A surface of short strands and loops, where charged side chains lie among exposed backbone groups and a few hydrophobic residues, poses a mixed chemical problem. A binder must cover the nonpolar parts while giving each polar group it buries a partner to replace water. Here the surface belongs to an SH3b domain-containing protein from Rhodospirillales, and the binder is a nanobody. All structures and binding outcomes described are computed predictions, not measurements.

Target sequence: MPVPVPATPAEPTPAKPVEAEKPGKLPVPRFAALRFDEVNLRVGPGPRYPIDWVYKRRDLPVEIEREFDIWRLIRAPDGARGWVGAASLTGRRTFIVTGGEATMRREANDASAAVAILEPGVIGRIRSCAAAAEWCRVQAGDYRGYLKRSQFWGTKPGEAVTP

Starting nanobody: QVQLVETGGGLVQPGGSLRLSCTASGFTRGPLLYTWYRQAPGKQRELVAVIWNGDGYTNYTDSVRGRFTISRDNTKNMVYLQMNSLKPEDTAVYYCNVNNGKSWGQGTQVTVSS

In silico complex, binder last:
């Protein structure tokens, strides 16, 4: 039940200029991950709103779509959307393999040796991505290597992810 | 070219049970997850249940938790929804989906009324 009710105030100000990264203010949408083994997704931004979904998937990547006070509207890769407390999220960057099997490779190119074959649904860490790079450095379990952005979900297109 | 065919709907009394089935074909990549959605008249389609292909993790919207069970048969690319203790509020057309794709089948009607 997505409720992106635009509490669009009547037309306040014109489009704001491109803001430099302000301390303490992060862009939306942006990726985060579930911090705990159990995270409740609510239909609205507050503890009195009913819980609609209960996630038991620590480190699942999610996309924060809106912020309201300490509440975050997130979208999960399975299609669920809901409000969570910010403390239930971590800025640690993770990925989930999408589509089909993904090949983690020793180097950031298709000719390098495969390190692991990752099944769809495998969750791992994004260690770094250079801006616009096709490959990110990742870790899944005990395996480390490079994975193509096209084979996972967890970054915006071309997004730099710093260690 | 993803094709989805839902079956198993019908008319049932409150407290009854139904088992829905879905066959999925035509995808070019293995499934990440299977979902069941439902749409009641005049309402938006809502996510009801999900099963993840890799580890078999399942989840349900609160209104059906404990009453519905999603399961799958990966060798046949089939997904099921066992619906028990049905309530009039469960009346809807039920749709399955794979990988939250944009292809939809015709759905299967479930009607719960006395």
């Amino acid at each position: 039940m997505p409720v992106p009710v635009p509490a669009t105030p009547a037309e306040p100000t014109p489009a704001k200029p491109v803001e430099a990264e302000k301390p303490g203010k992060l862009p939306v949408p942006r990726f985060a991950a579930l911090r705990f083994d159990e995270v409740n997704l609510r239909v609205g931004p507050g503890p009195r709103y009913p819980i609609d979904w209960v996630y038991k998937r620590r480190d699942l990547p999610v996309e924060i779509e809106r912020e309201f006070d300490i509440w975050r509207l997130i979208r999960a890769p399975d299609g669920a959307r809901g409000w969570v407390g910010a403390a239930s999220l971590t800025g640690r960057r993770t990925f989930i393999v999408t589509g089909g099997e993904a090949t983690m490779r020793r180097e950031a190119n298709d000719a390098s040796a495969a390190v692991a074959i990752l099944e769809p649904g495998v969750i791992g860490r994004i260690r770094s991505c250079a801006a616009a790079a096709e490959w990110c450095r990742v870790q899944a379990g005990d395996y480390r290597g490079y994975l193509k952005r096209s084979q996972f979900w967890g970054t915006k297109p071309g997004e730099a992810v710093t260690p | 070219q993803v094709q989805l065919v839902e079956t198993g709907g019908g008319l049932v009394q409150p407290g009854g049970s139904l088992r829905l089935s879905c066959t999925a074909s035509g995808f070019t990549r293995g499934p990440l997850l299977y979902t069941w959605y439902r749409q009641a008249p005049g309402k938006q389609r809502e996510l009801v249940a999900v099963i993840w292909n890799g580890d078999g993790y399942t989840n349900y919207t609160d209104s059906v938790r404990g009453r519905f069970t999603i399961s799958r048969d990966n060798t046949k690319n089939m997904v099921y929804l066992q619906m028990n203790s049905l309530k009039p509020e469960d009346t809807a057309v039920y749709y399955c989906n794979v990988n939250n794709g944009k292809s939809w089948g015709q759905g299967t009607q479930v009607t719960v009324s006395s």

Residues are numbered sequentially along each chain, without an antibody numbering scheme. Each variant makes one replacement in the running best, initially the starting nanobody.

Changing aspartate 55 to glutamate in CDR2 makes the nanobody less likely to bind, by the model. Asp55 forms a salt bridge with target Arg57, whereas the variant has no dependable pose. Since the charge is unchanged, the added length may be what suits this position poorly.

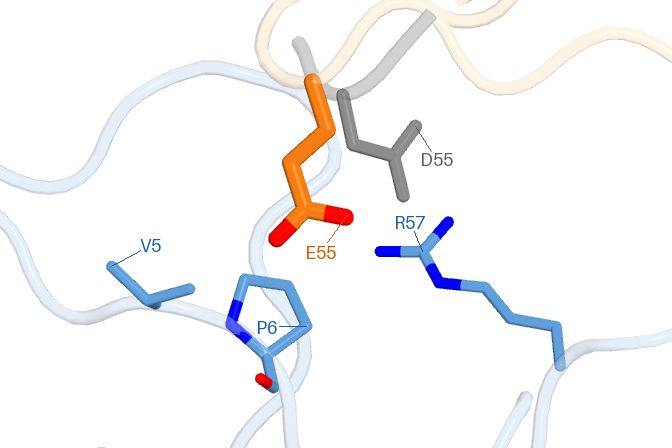
Aspartate 55 to glutamate near target Arg57, with the old side chain gray, the new one orange and target residues blue. In every panel, a dashed line is a polar contact in that particular model; the discussion ignores those that don't recur across predictions.

Glycine 30 to arginine, in CDR1, has a positive predicted effect and becomes the running best. The glycine only grazes target Gly99, and the arginine grazes target Glu119 and Pro120. Attraction to the glutamate or a less flexible loop could help, but such light contacts do not establish a cause.

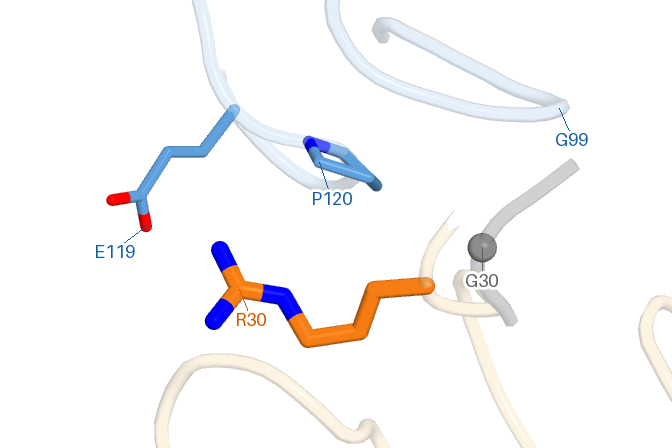
Glycine 30 to arginine, with target Gly99, Glu119 and Pro120.

With asparagine 59 to proline, in CDR2, the design ranks far lower. Asn59 rests against target Trp53 and hydrogen-bonds to the backbone of target Val54. The variant cannot be placed reliably, perhaps because proline has no side-chain amide to make that bond and also constrains the backbone.

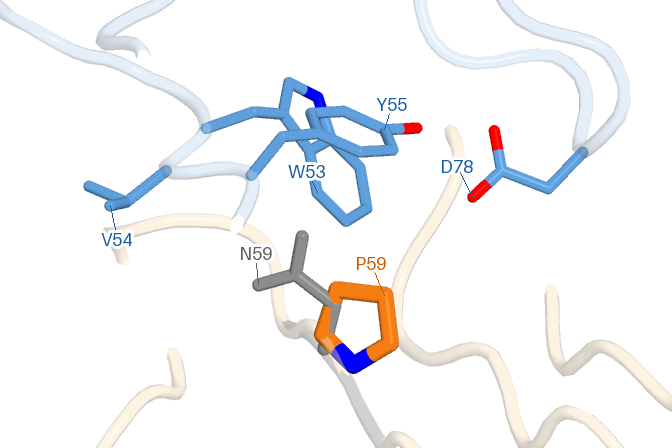
Asparagine 59 to proline, overlaid on the earlier pose, with target Trp53, Val54 and Tyr55.

The predicted effect of asparagine 59 to phenylalanine is strongly negative too, and no convincing pose emerges. An aromatic ring might in principle pack against target Trp53, but it is bulkier than asparagine and offers no hydrogen bond to the Val54 backbone.

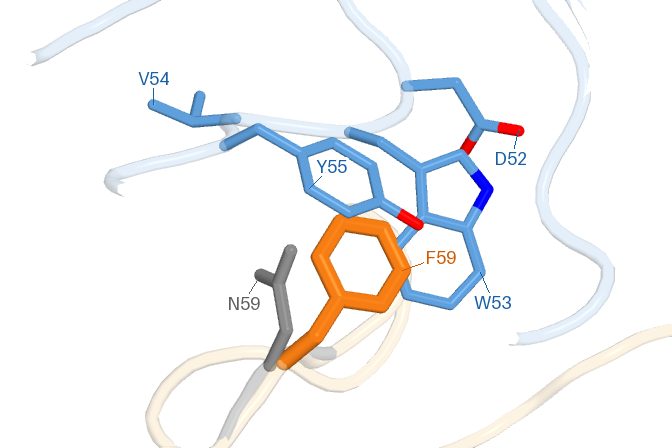
Asparagine 59 to phenylalanine, overlaid on the earlier pose, with target Trp53 and Val54.

Leucine 33 to phenylalanine, in CDR1, ranks lower. Both side chains lie against target Asp78, so the ring finds no new partner, while framework Asp62 stops packing against target Asp52. The extra bulk may shift how the nanobody sits.

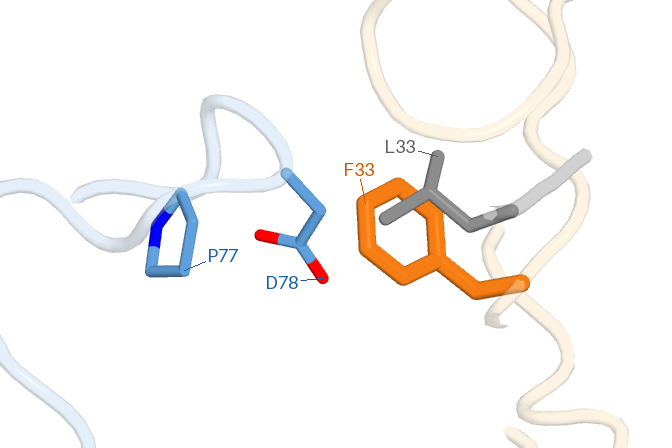
Leucine 33 to phenylalanine, with target Pro77 and Asp78.

Replacing tyrosine 57 to leucine in CDR2 leaves a design much less likely to bind, by the model. The tyrosine hydrogen-bonds to the backbone of target Lys56 and lies against target Arg57. Leucine has neither a hydroxyl nor a flat ring, which may explain why the variant finds no reliable pose.

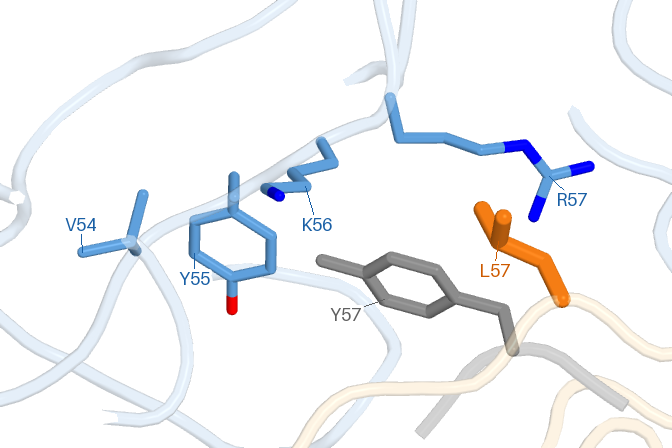
Tyrosine 57 to leucine, with target Lys56 and Arg57.

Asparagine 59 to methionine ranks far below the running best, with its placement uncertain. Methionine is flexible and could adapt to target Trp53, but it cannot reproduce the amide's bond to the Val54 backbone. Nonpolar contact alone appears insufficient here.

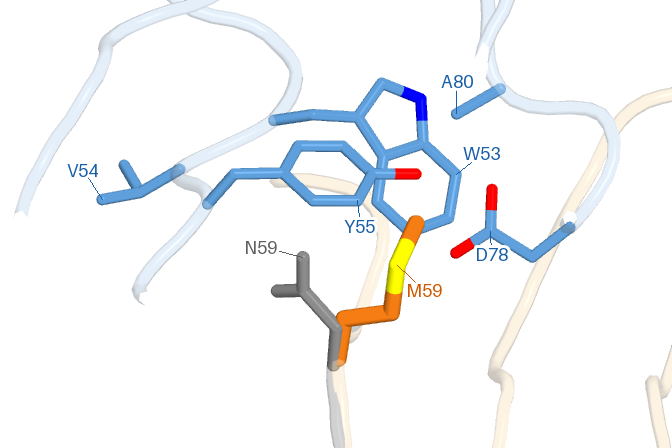
Asparagine 59 to methionine, overlaid on the earlier pose, with target Trp53 and Val54.

For asparagine 99 to aspartate, in CDR3, the predicted effect is large and positive, and the variant becomes the running best, keeping Arg30. Neither residue contacts the target consistently, and the gains lie elsewhere. Binder Arg29 packs against target Gly99 and binder Asp55 pairs with target Arg57, restoring contacts seen in the starting design, while framework Arg65 hydrogen-bonds to the backbone of target Asp52. An indirect effect on loop shape or overall charge is plausible, though the contacts do not reveal the mechanism.

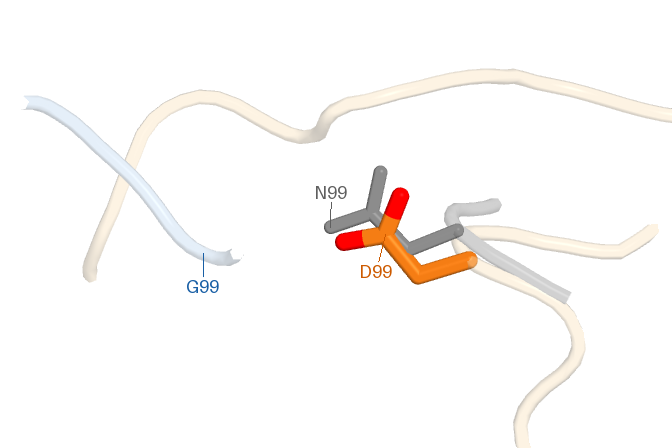
Asparagine 99 to aspartate in the binder, with target Gly99.

Next door in CDR3, asparagine 100 to lysine ranks far lower. The asparagine hydrogen-bonds to the backbone of target Pro77 and Asp78. Lysine packs against Asp78 and Gly79 without those bonds and brings its positive charge close to target Arg75. Lost backbone pairing, compounded by repulsion, probably outweighs any attraction to the aspartate.

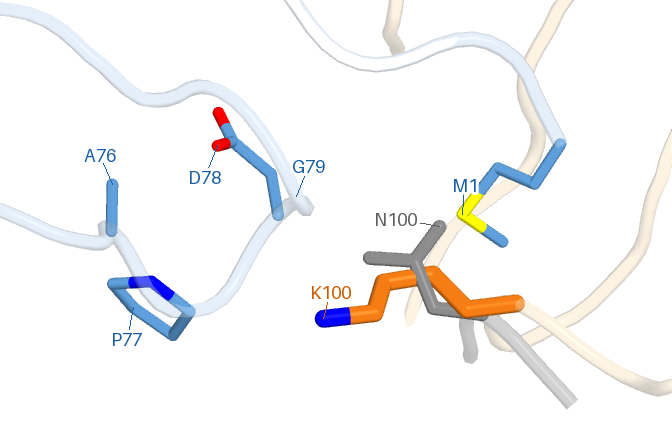
Asparagine 100 to lysine, with target Pro77, Asp78 and Gly79.

The model also finds asparagine 100 to serine much less likely to bind. Serine keeps a bond to the backbone of target Pro77 but takes Gly79 as a partner in place of Asp78. Framework Asp62 and Arg65 also lose their bonds to the backbone of target Asp52. Polarity is apparently not enough: the reach and geometry of the amide seem to matter.

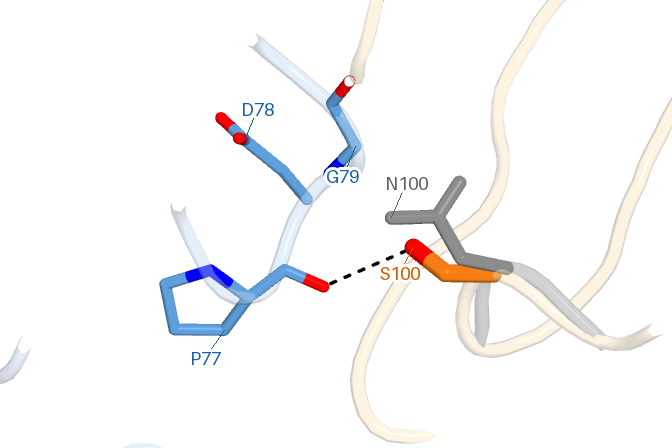
Asparagine 100 to serine, with the earlier binder overlaid on the new pose, beside target Pro77, Asp78 and Gly79.

Asparagine 59 to aspartate has a strongly negative predicted effect, and its pose is unresolved. Aspartate nearly matches asparagine in shape, but it is charged and cannot donate a hydrogen bond. Together with proline, phenylalanine and methionine, it suggests that the site beside target Trp53 and Val54 needs a compact, neutral donor.

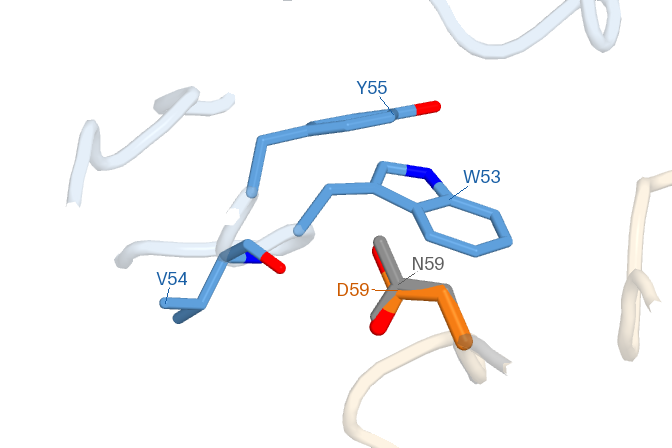
Asparagine 59 to aspartate, overlaid on the earlier pose, with target Trp53, Val54 and Tyr55.

Tyrosine 57 to leucine, now made in the design carrying Asp99, ranks lower. This time there is a pose to inspect: leucine only brushes target Arg57, and the packing and backbone bond with target Lys56 are gone. Binder Val50 gains contact with target Trp53, but binder Trp52 leaves target Pro77, and Asp62 and Arg65 lose their bonds to the target Asp52 backbone. The tyrosine thus seems to help seat the wider interface.

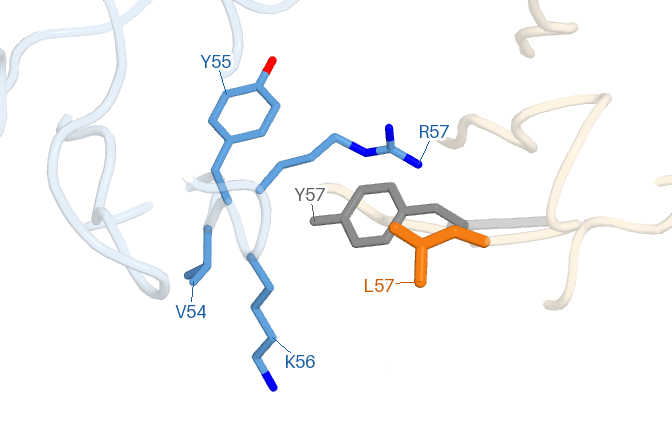
Tyrosine 57 to leucine in the Asp99 design, with target Lys56 and Arg57.

With glycine 54 to tyrosine, in CDR2, binding is less likely, by the model. The glycine makes only glancing contact with target Pro120. The ring reaches target Glu119 and Val122, but the salt bridge from neighbouring binder Asp55 to target Arg57 disappears. The new packing may come at the cost of a loop shape that glycine permits.

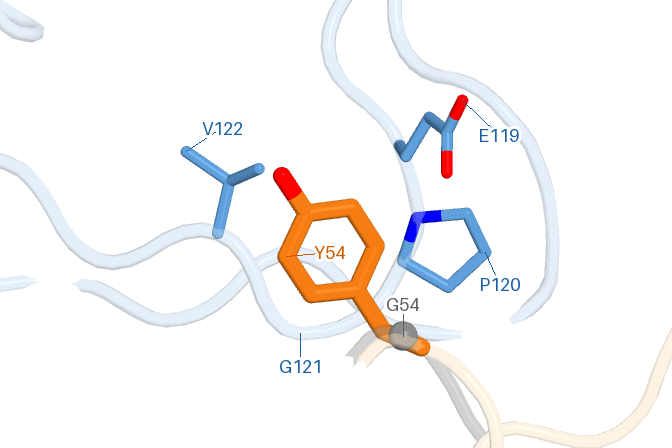
Glycine 54 to tyrosine, with target Glu119, Pro120 and Val122.

Tryptophan 52 to valine, also in CDR2, falls far down the ranking. The indole spans target Arg57, Pro77, Asp78 and Ile96, tying separate segments of the site together. Valine is probably too small to bridge them, and the model settles on no trustworthy pose.

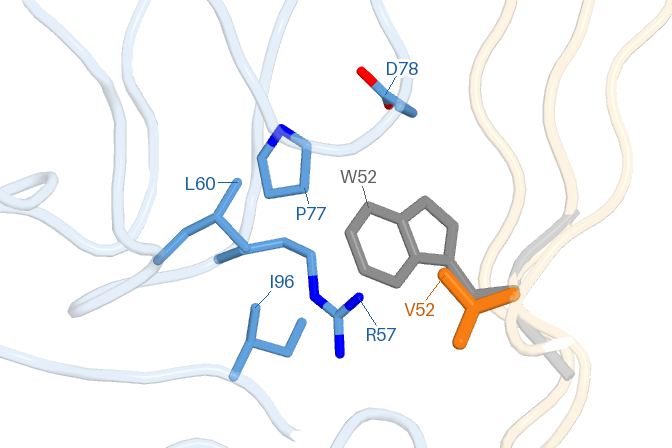
Tryptophan 52 to valine, overlaid on the earlier pose, with target Arg57, Pro77, Asp78 and Ile96.

Tryptophan 52 to tyrosine ranks higher and becomes the running best. The ring gives up target Pro77 but still packs against Arg57, Asp78 and Ile96, and the tyrosine adds hydrogen bonds to both the side chain and backbone of Asp78. Its neighbours adjust: binder Leu32 moves from target Pro120 to Ile96, binder Leu47 loses target Gly79, and binder Asn100 trades its bond to the Asp78 backbone for packing on that residue. The likely advantage is an aromatic face combined with a well-placed hydroxyl.

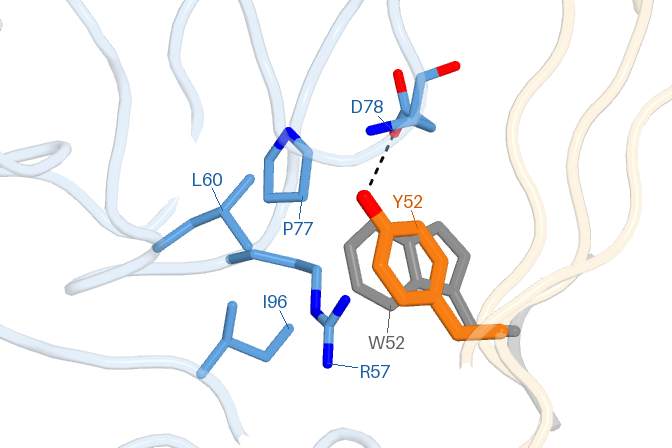
Tryptophan 52 to tyrosine, with target Arg57, Pro77, Asp78 and Ile96.

The predicted effect of arginine 29 to phenylalanine, in CDR1, is negative. Arginine packs against target Gly99, and phenylalanine covers both Gly99 and Gly100, but binder Tyr52 loses its bond to the backbone of target Asp78. Broader contact with this glycine loop apparently does not repay the loss at the centre of the site.

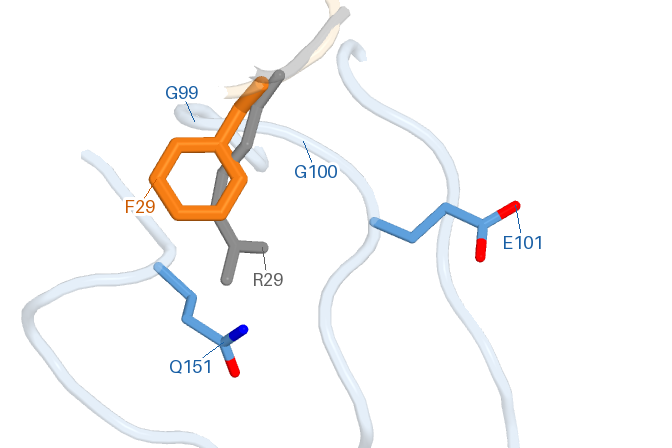
Arginine 29 to phenylalanine, with target Gly99, Gly100 and Glu101.

The best design overall carries glycine 30 to arginine, asparagine 99 to aspartate and tryptophan 52 to tyrosine. It is much more likely to bind than the starting nanobody, by the model, and its interface is predicted with confidence.

Final nanobody: QVQLVETGGGLVQPGGSLRLSCTASGFTRRPLLYTWYRQAPGKQRELVAVIYNGDGYTNYTDSVRGRFTISRDNTKNMVYLQMNSLKPEDTAVYYCNVDNGKSWGQGTQVTVSS

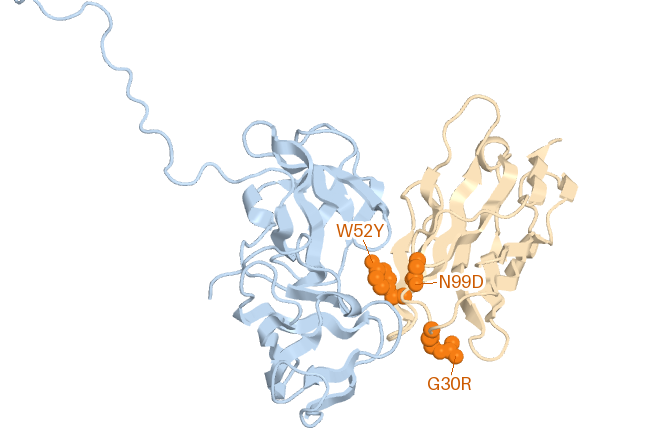
The final complex, with the target pale blue, the binder pale orange and the side chains that differ from the start as orange spheres.

Against this target, the predictions favor an interface carried by CDR2 and rich in bonds to the target's backbone. Binder position 52 needs an aromatic ring, preferably tyrosine, to span target Arg57, Asp78 and Ile96. Tyrosine at 57 suits target Lys56 and Arg57, and the short aspartate at 55 supplies the salt bridge. Asparagine is preferred over every alternative tried at 59, beside target Trp53 and Val54, and at 100, beside target Pro77 and Asp78. Framework Leu47, Thr61, Asp62 and Arg65 extend the modelled contact over target Asp52 and Trp53, though they are not varied here.

Around this core, the predictions favor aspartate at 99, despite its lack of steady contact, and arginine at 29 and 30, with the Arg30 backbone bonding to that of target Gly100 in the final model. They disfavor aromatic rings at 29, 33 and 54, a longer acid at 55, small aliphatic side chains in place of the rings at 52 and 57, and a positive charge at 100 near target Arg75.